# Side-chain requirements of a minibinder against RecR

The surface that the binder covers on RecR, a recombination protein from an Omnitrophica bacterium, is largely nonpolar. A stretch rich in glycine, proline and leucine lies beside helices that present aliphatic side chains and a tyrosine, along with several lysines and arginines. The binder is an 84-residue miniprotein that meets this surface with its first two helices and nearby loops.

Target sequence: MQEYPLSLQNLIEKLSKFPTIGFKSAERMALHLLKGSYADAEAFAQAVIEAKQRTKKCKLCNYFAEKDLCLICQKRVQRENVICIVEEPQDVITIERTARYKGLYYVLWGRLSPLGGIGPVNLPLKHLLARVKMDKLEEVIIATSSSREGEITALYLKRLLLPLKIKITQIARGIPVGSNIWHVDQATMSEAIAGRR

Starting binder sequence: DDDYDNVKMTPERFAFFFQLYIQELERKGIKKTLEELLAAMAKVVEDFIKFNSSDDDGGVSPGDIIRLVILLLIQIAEFIRRQQ

The two are predicted to dock like this:
């Protein structure tokens, strides 16, 4: 590392901060960019900048959006009356890949962690409650992770939503304990949705 | 009235979170001193005040704070008793 120019050292350092990316992987990515065309490197940099500048949270569901509503809400909000609550935006993609769920989403961007100091103030619970009351919803599906914190989050959400007298279900527990939803294969996720309770 | 109460983040809802915290301590066999539990209580009360002070409706009633503190102290007393 010390023998590389400072700008290359900085690029490698920034890439090495990505989850699951170590120094050797970051080094290979950086060298690939430098050995490639300037146009390709510029396009990559511009994609990062543009995504960061244009991506915001959907006003209804907190998923990725460029306008007030995400593409899913734009297509479905007028016809669908089921909301699936997930912890992270990547979970939306996992469920969408099943092609078996056609309803709406709500993304918490986190989970409760009592021992980790993440409580109700750290989740968008006021916004969630307002969203759920906004329409005549038929059902709320809780699809938090099977981890202990996901179970705690599900328990709290059930208590929070129970007074609204809406059908509350939770995805089936065929997903291994401690798994994040985005790591679950498509067939397993499809069965969890179909068997929800 | 019931619909308004359903969206309100009441002292009871913050006390329920603290109950989940206590349950996690017990599940993992973690022992806490009174001082540590009072610090955790203070954080929950601070979060309750912070959450409700961001609204345009003028802040947190002293009665709600007192009710939250009482609910939390009861839980702390029971936990200390069971821990011994």

All structures and outcomes described here are computed predictions, and none has been measured. Each design is compared with the parent sequence, meaning the best binder found up to that point.

## F16Y/L25I

The first design alters two residues of binder helix 1: F16, which lies against L155, Y156 and R159 of the target, and L25, which touches target L115. As far as predicted binding goes, F16Y/L25I is strongly detrimental, and the parent sequence stays. The binder can no longer be placed reliably, so no new contacts can be read. Either the added hydroxyl or the β-branched isoleucine could be responsible.

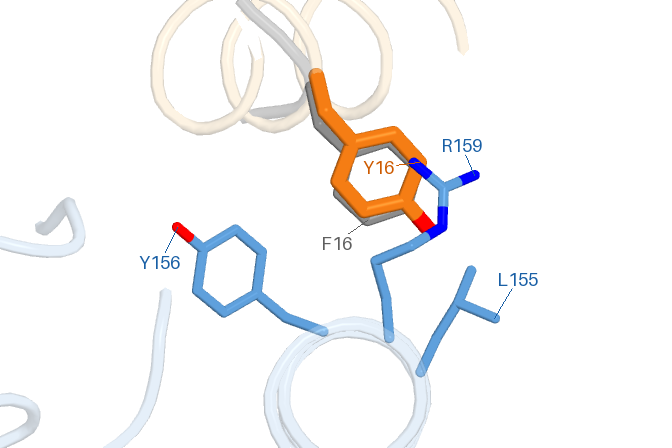
F16Y overlaid on the parent's pose near L155, Y156 and R159, with the old side chain gray, the new one orange and target residues blue. In every panel, a dashed line is a polar contact in that particular model; a bond that most other predictions lack is treated as absent in the text.

## F16W/F17P

Here binder F16 is enlarged and proline replaces its neighbor F17, whose ring contacts target L112, P114, I118, G119 and P120. Predicted binding with F16W/F17P worsens sharply, and the pair is dropped. No dependable complex emerges. Proline removes the ring and probably disrupts helix 1, although the tryptophan may also contribute.

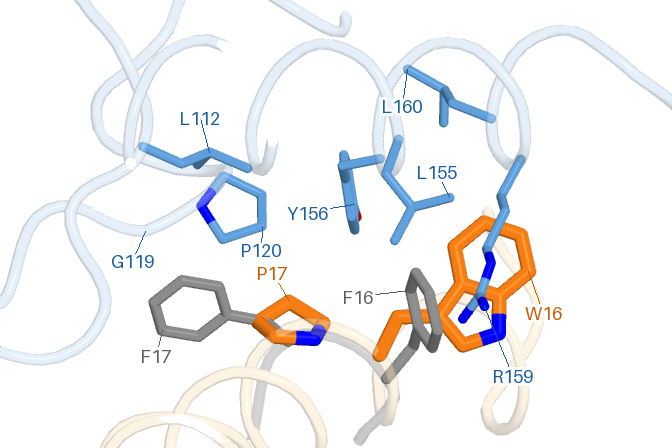
F16W/F17P beside target L112, G119, P120, L155, Y156, R159 and L160.

## F17V

This design changes only binder F17, the ring resting on the target stretch from L112 to P120. Carrying F17V, the binder is predicted to be severely impaired relative to the parent sequence, which is retained. Its position on the target becomes uncertain. Valine is hydrophobic, but it is probably too short to span this patch and is also less suited to a helix.

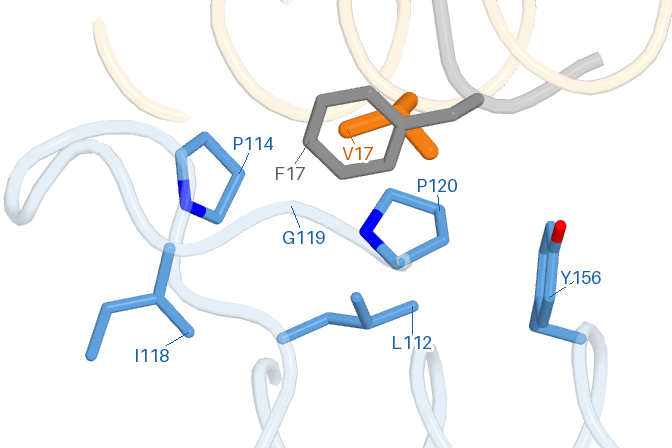
F17V with target L112, P114, I118, G119, P120 and Y156.

## D47F

In binder helix 2, D47 sits against target V121 and is replaced by phenylalanine. For modelled binding, D47F is highly detrimental and is discarded. There is no trustworthy pose to explain why. A nonpolar ring might seem a good partner for valine, but it may be too bulky here, or the aspartate may help maintain the binder's own structure.

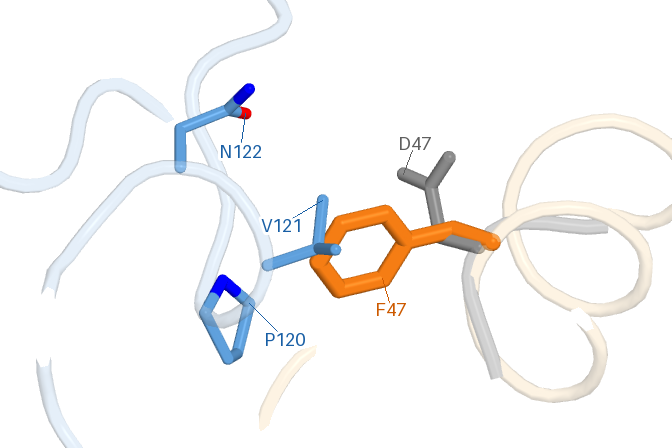
D47F overlaid on the parent's pose near target P120, V121 and N122.

## E24F/D55E

Binder E24 forms a salt bridge with target R148 and touches L115 and I152, while the binder loop residue D55 pairs with target K126. Computed binding with E24F/D55E worsens greatly, so neither mutation is kept. The bound arrangement is unresolved. Losing the charge opposite R148 is the more obvious suspect, since D55E preserves its charge, but the two effects are not separated.

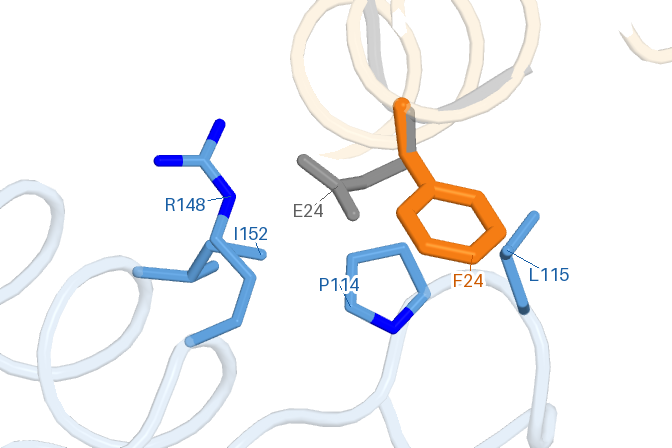
E24F overlaid on the parent's pose near target P114, L115, R148 and I152.

## F17L/K43D

Leucine replaces binder F17 on the target's L112 to P120 stretch, and the charge is reversed at binder K43, a helix 2 residue without persistent target contact. Carrying F17L/K43D, the binder is expected to bind far less well than the parent sequence, which stands. No reliable placement is found. Leucine may be a poor substitute for a flat ring, though the charge reversal could also be harmful.

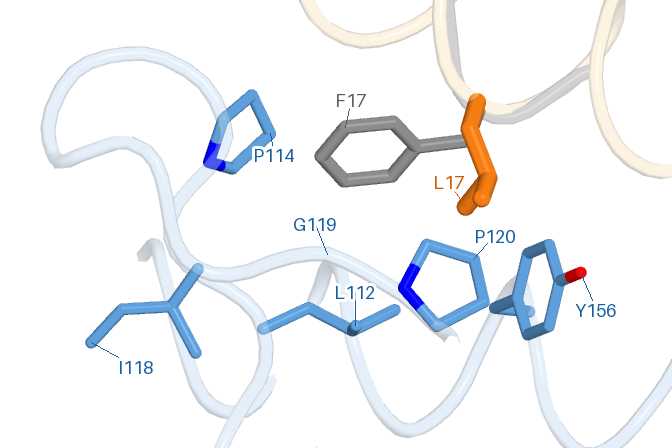
F17L overlaid on the parent's pose among target L112, P114, I118, G119, P120 and Y156.

## F17Y

This mutation adds a hydroxyl to binder F17, which touches target L112, P114 and I118 through P120. In terms of predicted binding, F17Y is beneficial, and this design becomes the parent sequence. Y17 still lies against target L112, P114, G119 and P120, now reaches Y156, and hydrogen-bonds to the backbone of I118. The gain plausibly comes from keeping the aromatic ring while offering a polar partner to the loop's main chain.

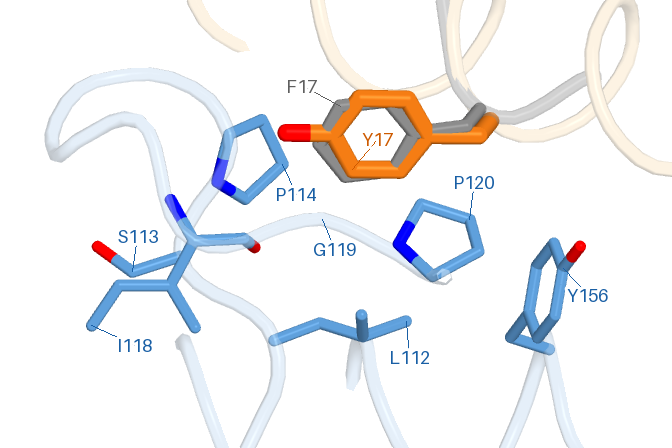
F17Y with target L112, S113, P114, I118, G119, P120 and Y156.

## F16T/Y17E

Two adjacent binder rings give way to smaller polar groups: F16, now against target Y156 and R159, and Y17, with its bond to the target I118 backbone. Modelled binding with F16T/Y17E worsens drastically, and the parent sequence is unchanged. The complex is no longer well defined, probably because much of the binder's nonpolar contact surface is gone and a charge faces a hydrophobic patch.

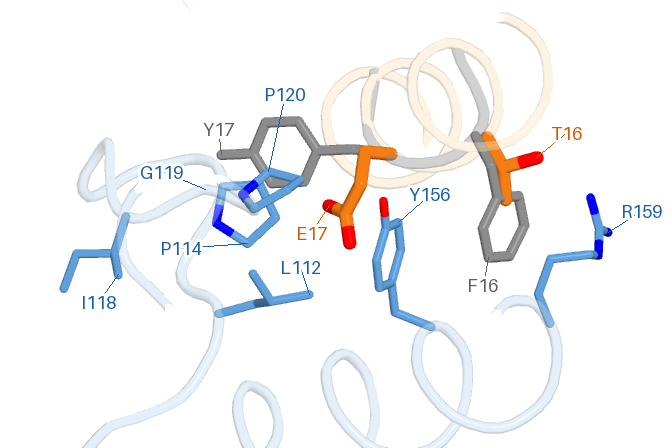
F16T/Y17E overlaid on the parent's pose near target L112, P114, I118, P120, Y156 and R159.

## Y17V/R27H

Valine replaces binder Y17 beside target P114, P120 and Y156, and histidine replaces binder R27, which lies against the similarly charged target R148. Carrying Y17V/R27H, the binder is greatly impaired in predicted binding, and the design is set aside. It has no dependable pose. The result echoes F17V, suggesting that any relief of charge repulsion cannot make up for the missing ring.

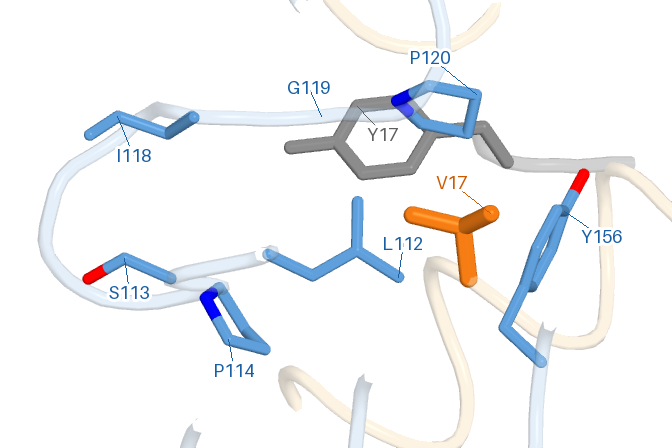
Y17V with target L112, S113, P114, I118, G119, P120 and Y156.

## M9L/A40Y

Binder M9, in the loop before helix 1, touches target Y156 and L160, whereas A40 in binder helix 2 makes no lasting contact. As far as computed binding goes, M9L/A40Y is beneficial, and both mutations enter the parent sequence. L9 retains the contact with L160, and Y40 hydrogen-bonds to the backbone of target P114. Elsewhere, binder R13 settles against target R159, and binder K43 bonds to the backbone of target G117. Closer engagement of helix 2 may explain the gain, but neither mutation is tested alone.

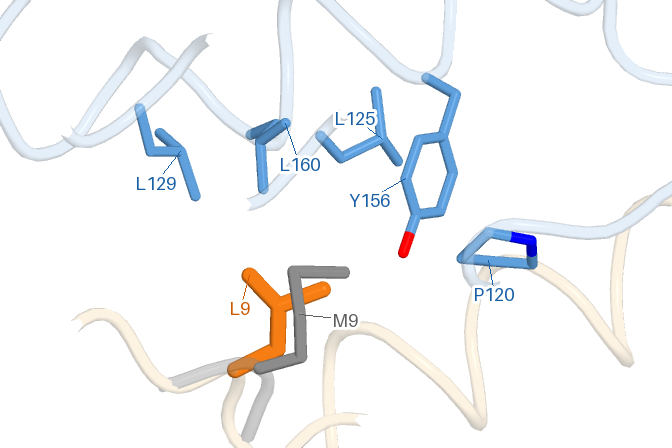
M9L with target P120, L125, L129, Y156 and L160.

## R13Q/Q23L

Binder R13 hydrogen-bonds through its backbone to target Y156 and also bonds to the backbone of target R159, whose positive charge is close to its own. Binder Q23 has no consistent partner on the target. Predicted binding with R13Q/Q23L improves, and the pair is carried forward. Q13 keeps the bond to Y156 and rests against target L160, L23 remains without steady contact, and binder V7 gains a backbone hydrogen bond to target K126. Relief of repulsion near R159 is a reasonable explanation, although L23 might help by stabilizing helix 1.

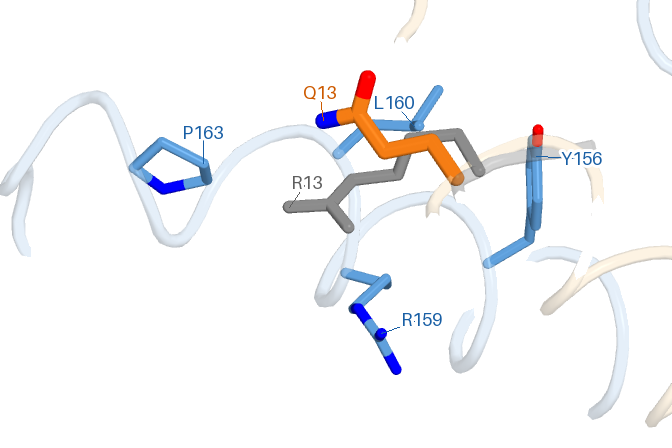
R13Q with target Y156, R159, L160 and P163.

## Y40P

Proline replaces binder Y40, the helix 2 residue bonded to the backbone of target P114. For predicted binding, Y40P is roughly neutral, and the parent sequence keeps its tyrosine. P40 makes no regular target contact, and binder F51 loses touch with target P120. The Y40 hydrogen bond therefore appears dispensable in this background. The contacts do not explain why the helix tolerates proline.

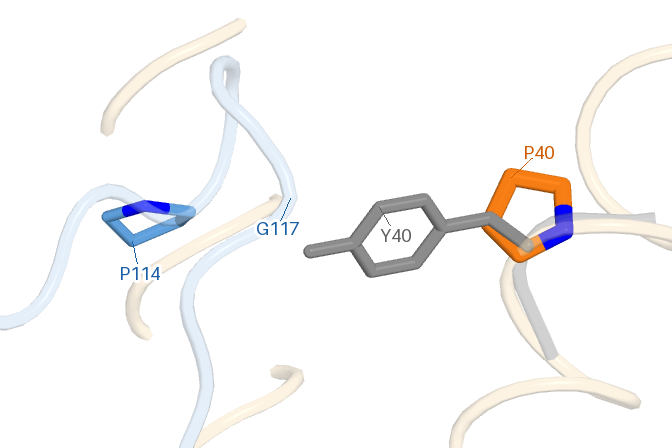
Y40P near target P114 and G117.

## Y17F/F51I

In the current parent sequence, binder Y17 contacts target L112, P114, G119, P120 and Y156 but no longer shows the bond to I118. Binder F51 covers target P120, V121, L125 and K126. Modelled binding with Y17F/F51I holds about level, and the pair is not adopted. F17 keeps the tyrosine's partners and adds I118, while I51 retains only V121 and K126, including a backbone hydrogen bond to the latter. Binder V7 loses its bond to K126, and binder L9 leaves target L160. The hydroxyl seems less important here than earlier, unless the two mutations offset each other.

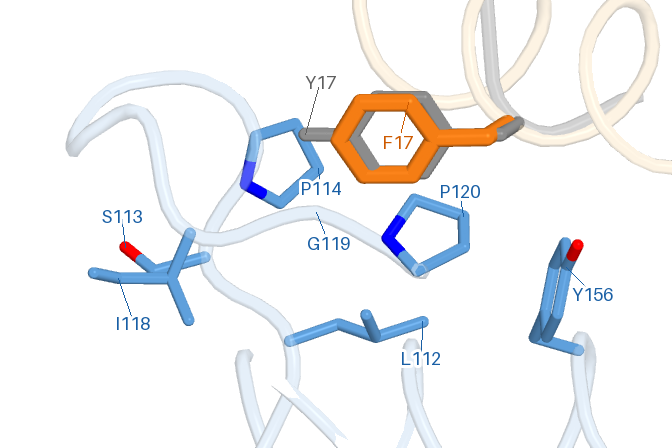
Y17F with target L112, S113, P114, I118, G119, P120 and Y156.

## Q13W/L20M

Binder Q13 engages target Y156 and L160, and binder L20 sits against target I152 and Y156. Carrying Q13W/L20M, the binder is impaired in predicted binding relative to the parent sequence, which remains in place. W13 additionally reaches target R159, and M20 reaches L155. Binder Y17, however, trades target L112 and Y156 for I118, and binder V7 loses its bond to target K126. The larger or longer side chains may shift helix 1 out of its preferred fit.

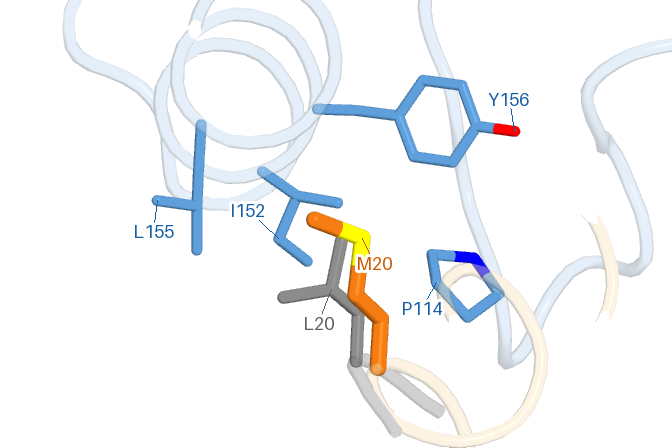
L20M with target P114, I152, L155 and Y156.

## V7E/Y17W

Glutamate replaces binder V7, which touches target K126, L129 and A130, and tryptophan replaces binder Y17 between the target's L112 to P120 stretch and Y156. As far as expected binding goes, V7E/Y17W is about neutral and is not retained. E7 keeps those neighbors and forms a salt bridge with target K133, while W17 extends to target S113 and I118. The backbone bond to K126 passes from binder position 7 to D5. Binder L20 loses target I152, and binder Y40 loses its bond to P114, so gains and losses may cancel.

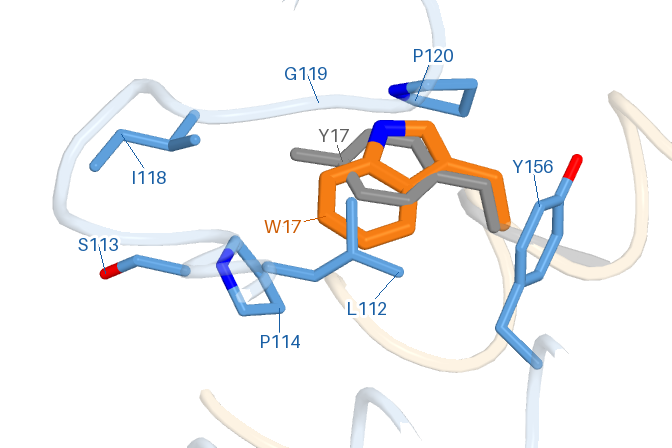
Y17W with target L112, S113, P114, I118, G119, P120 and Y156.

## M9L/R13Q/F17Y/Q23L/A40Y

The best design overall is the one obtained with R13Q/Q23L, which also carries F17Y and M9L/A40Y. It is predicted to bind far better than the starting sequence, and its interface is modelled with confidence.

Final binder sequence: DDDYDNVKLTPEQFAFYFQLYILELERKGIKKTLEELLAYMAKVVEDFIKFNSSDDDGGVSPGDIIRLVILLLIQIAEFIRRQQ

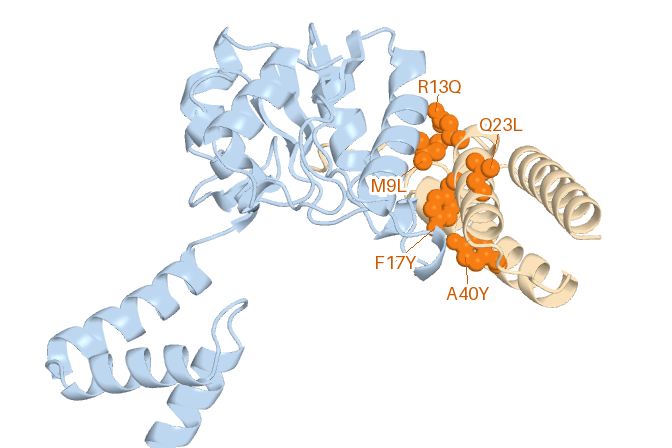
The final complex, with the target pale blue, the binder pale orange and side chains that differ from the start as orange spheres.

The predictions favor an interface built around binder helix 1, with an aromatic ring at position 17 facing the target's L112 to P120 stretch and Y156. Tyrosine outperforms phenylalanine in the only direct comparison, although phenylalanine and tryptophan are both tolerated in later paired mutations. Around it, binder F14, F16, L20, Y21 and L25 supply nonpolar contact, E24 pairs with target R148, and binder D47 and F51 cover target V121. The favored sequence also places leucine at 9 and uncharged glutamine at 13 against target L160, though each arrives with a second mutation. Position 40 appears permissive.

The predictions argue most directly against valine at binder position 17 and phenylalanine at 47. With less certainty, because the evidence comes from paired mutations, they also disfavor other nonaromatic residues at 17, replacing F16, removing the acid at 24, and combining tryptophan at 13 with methionine at 20.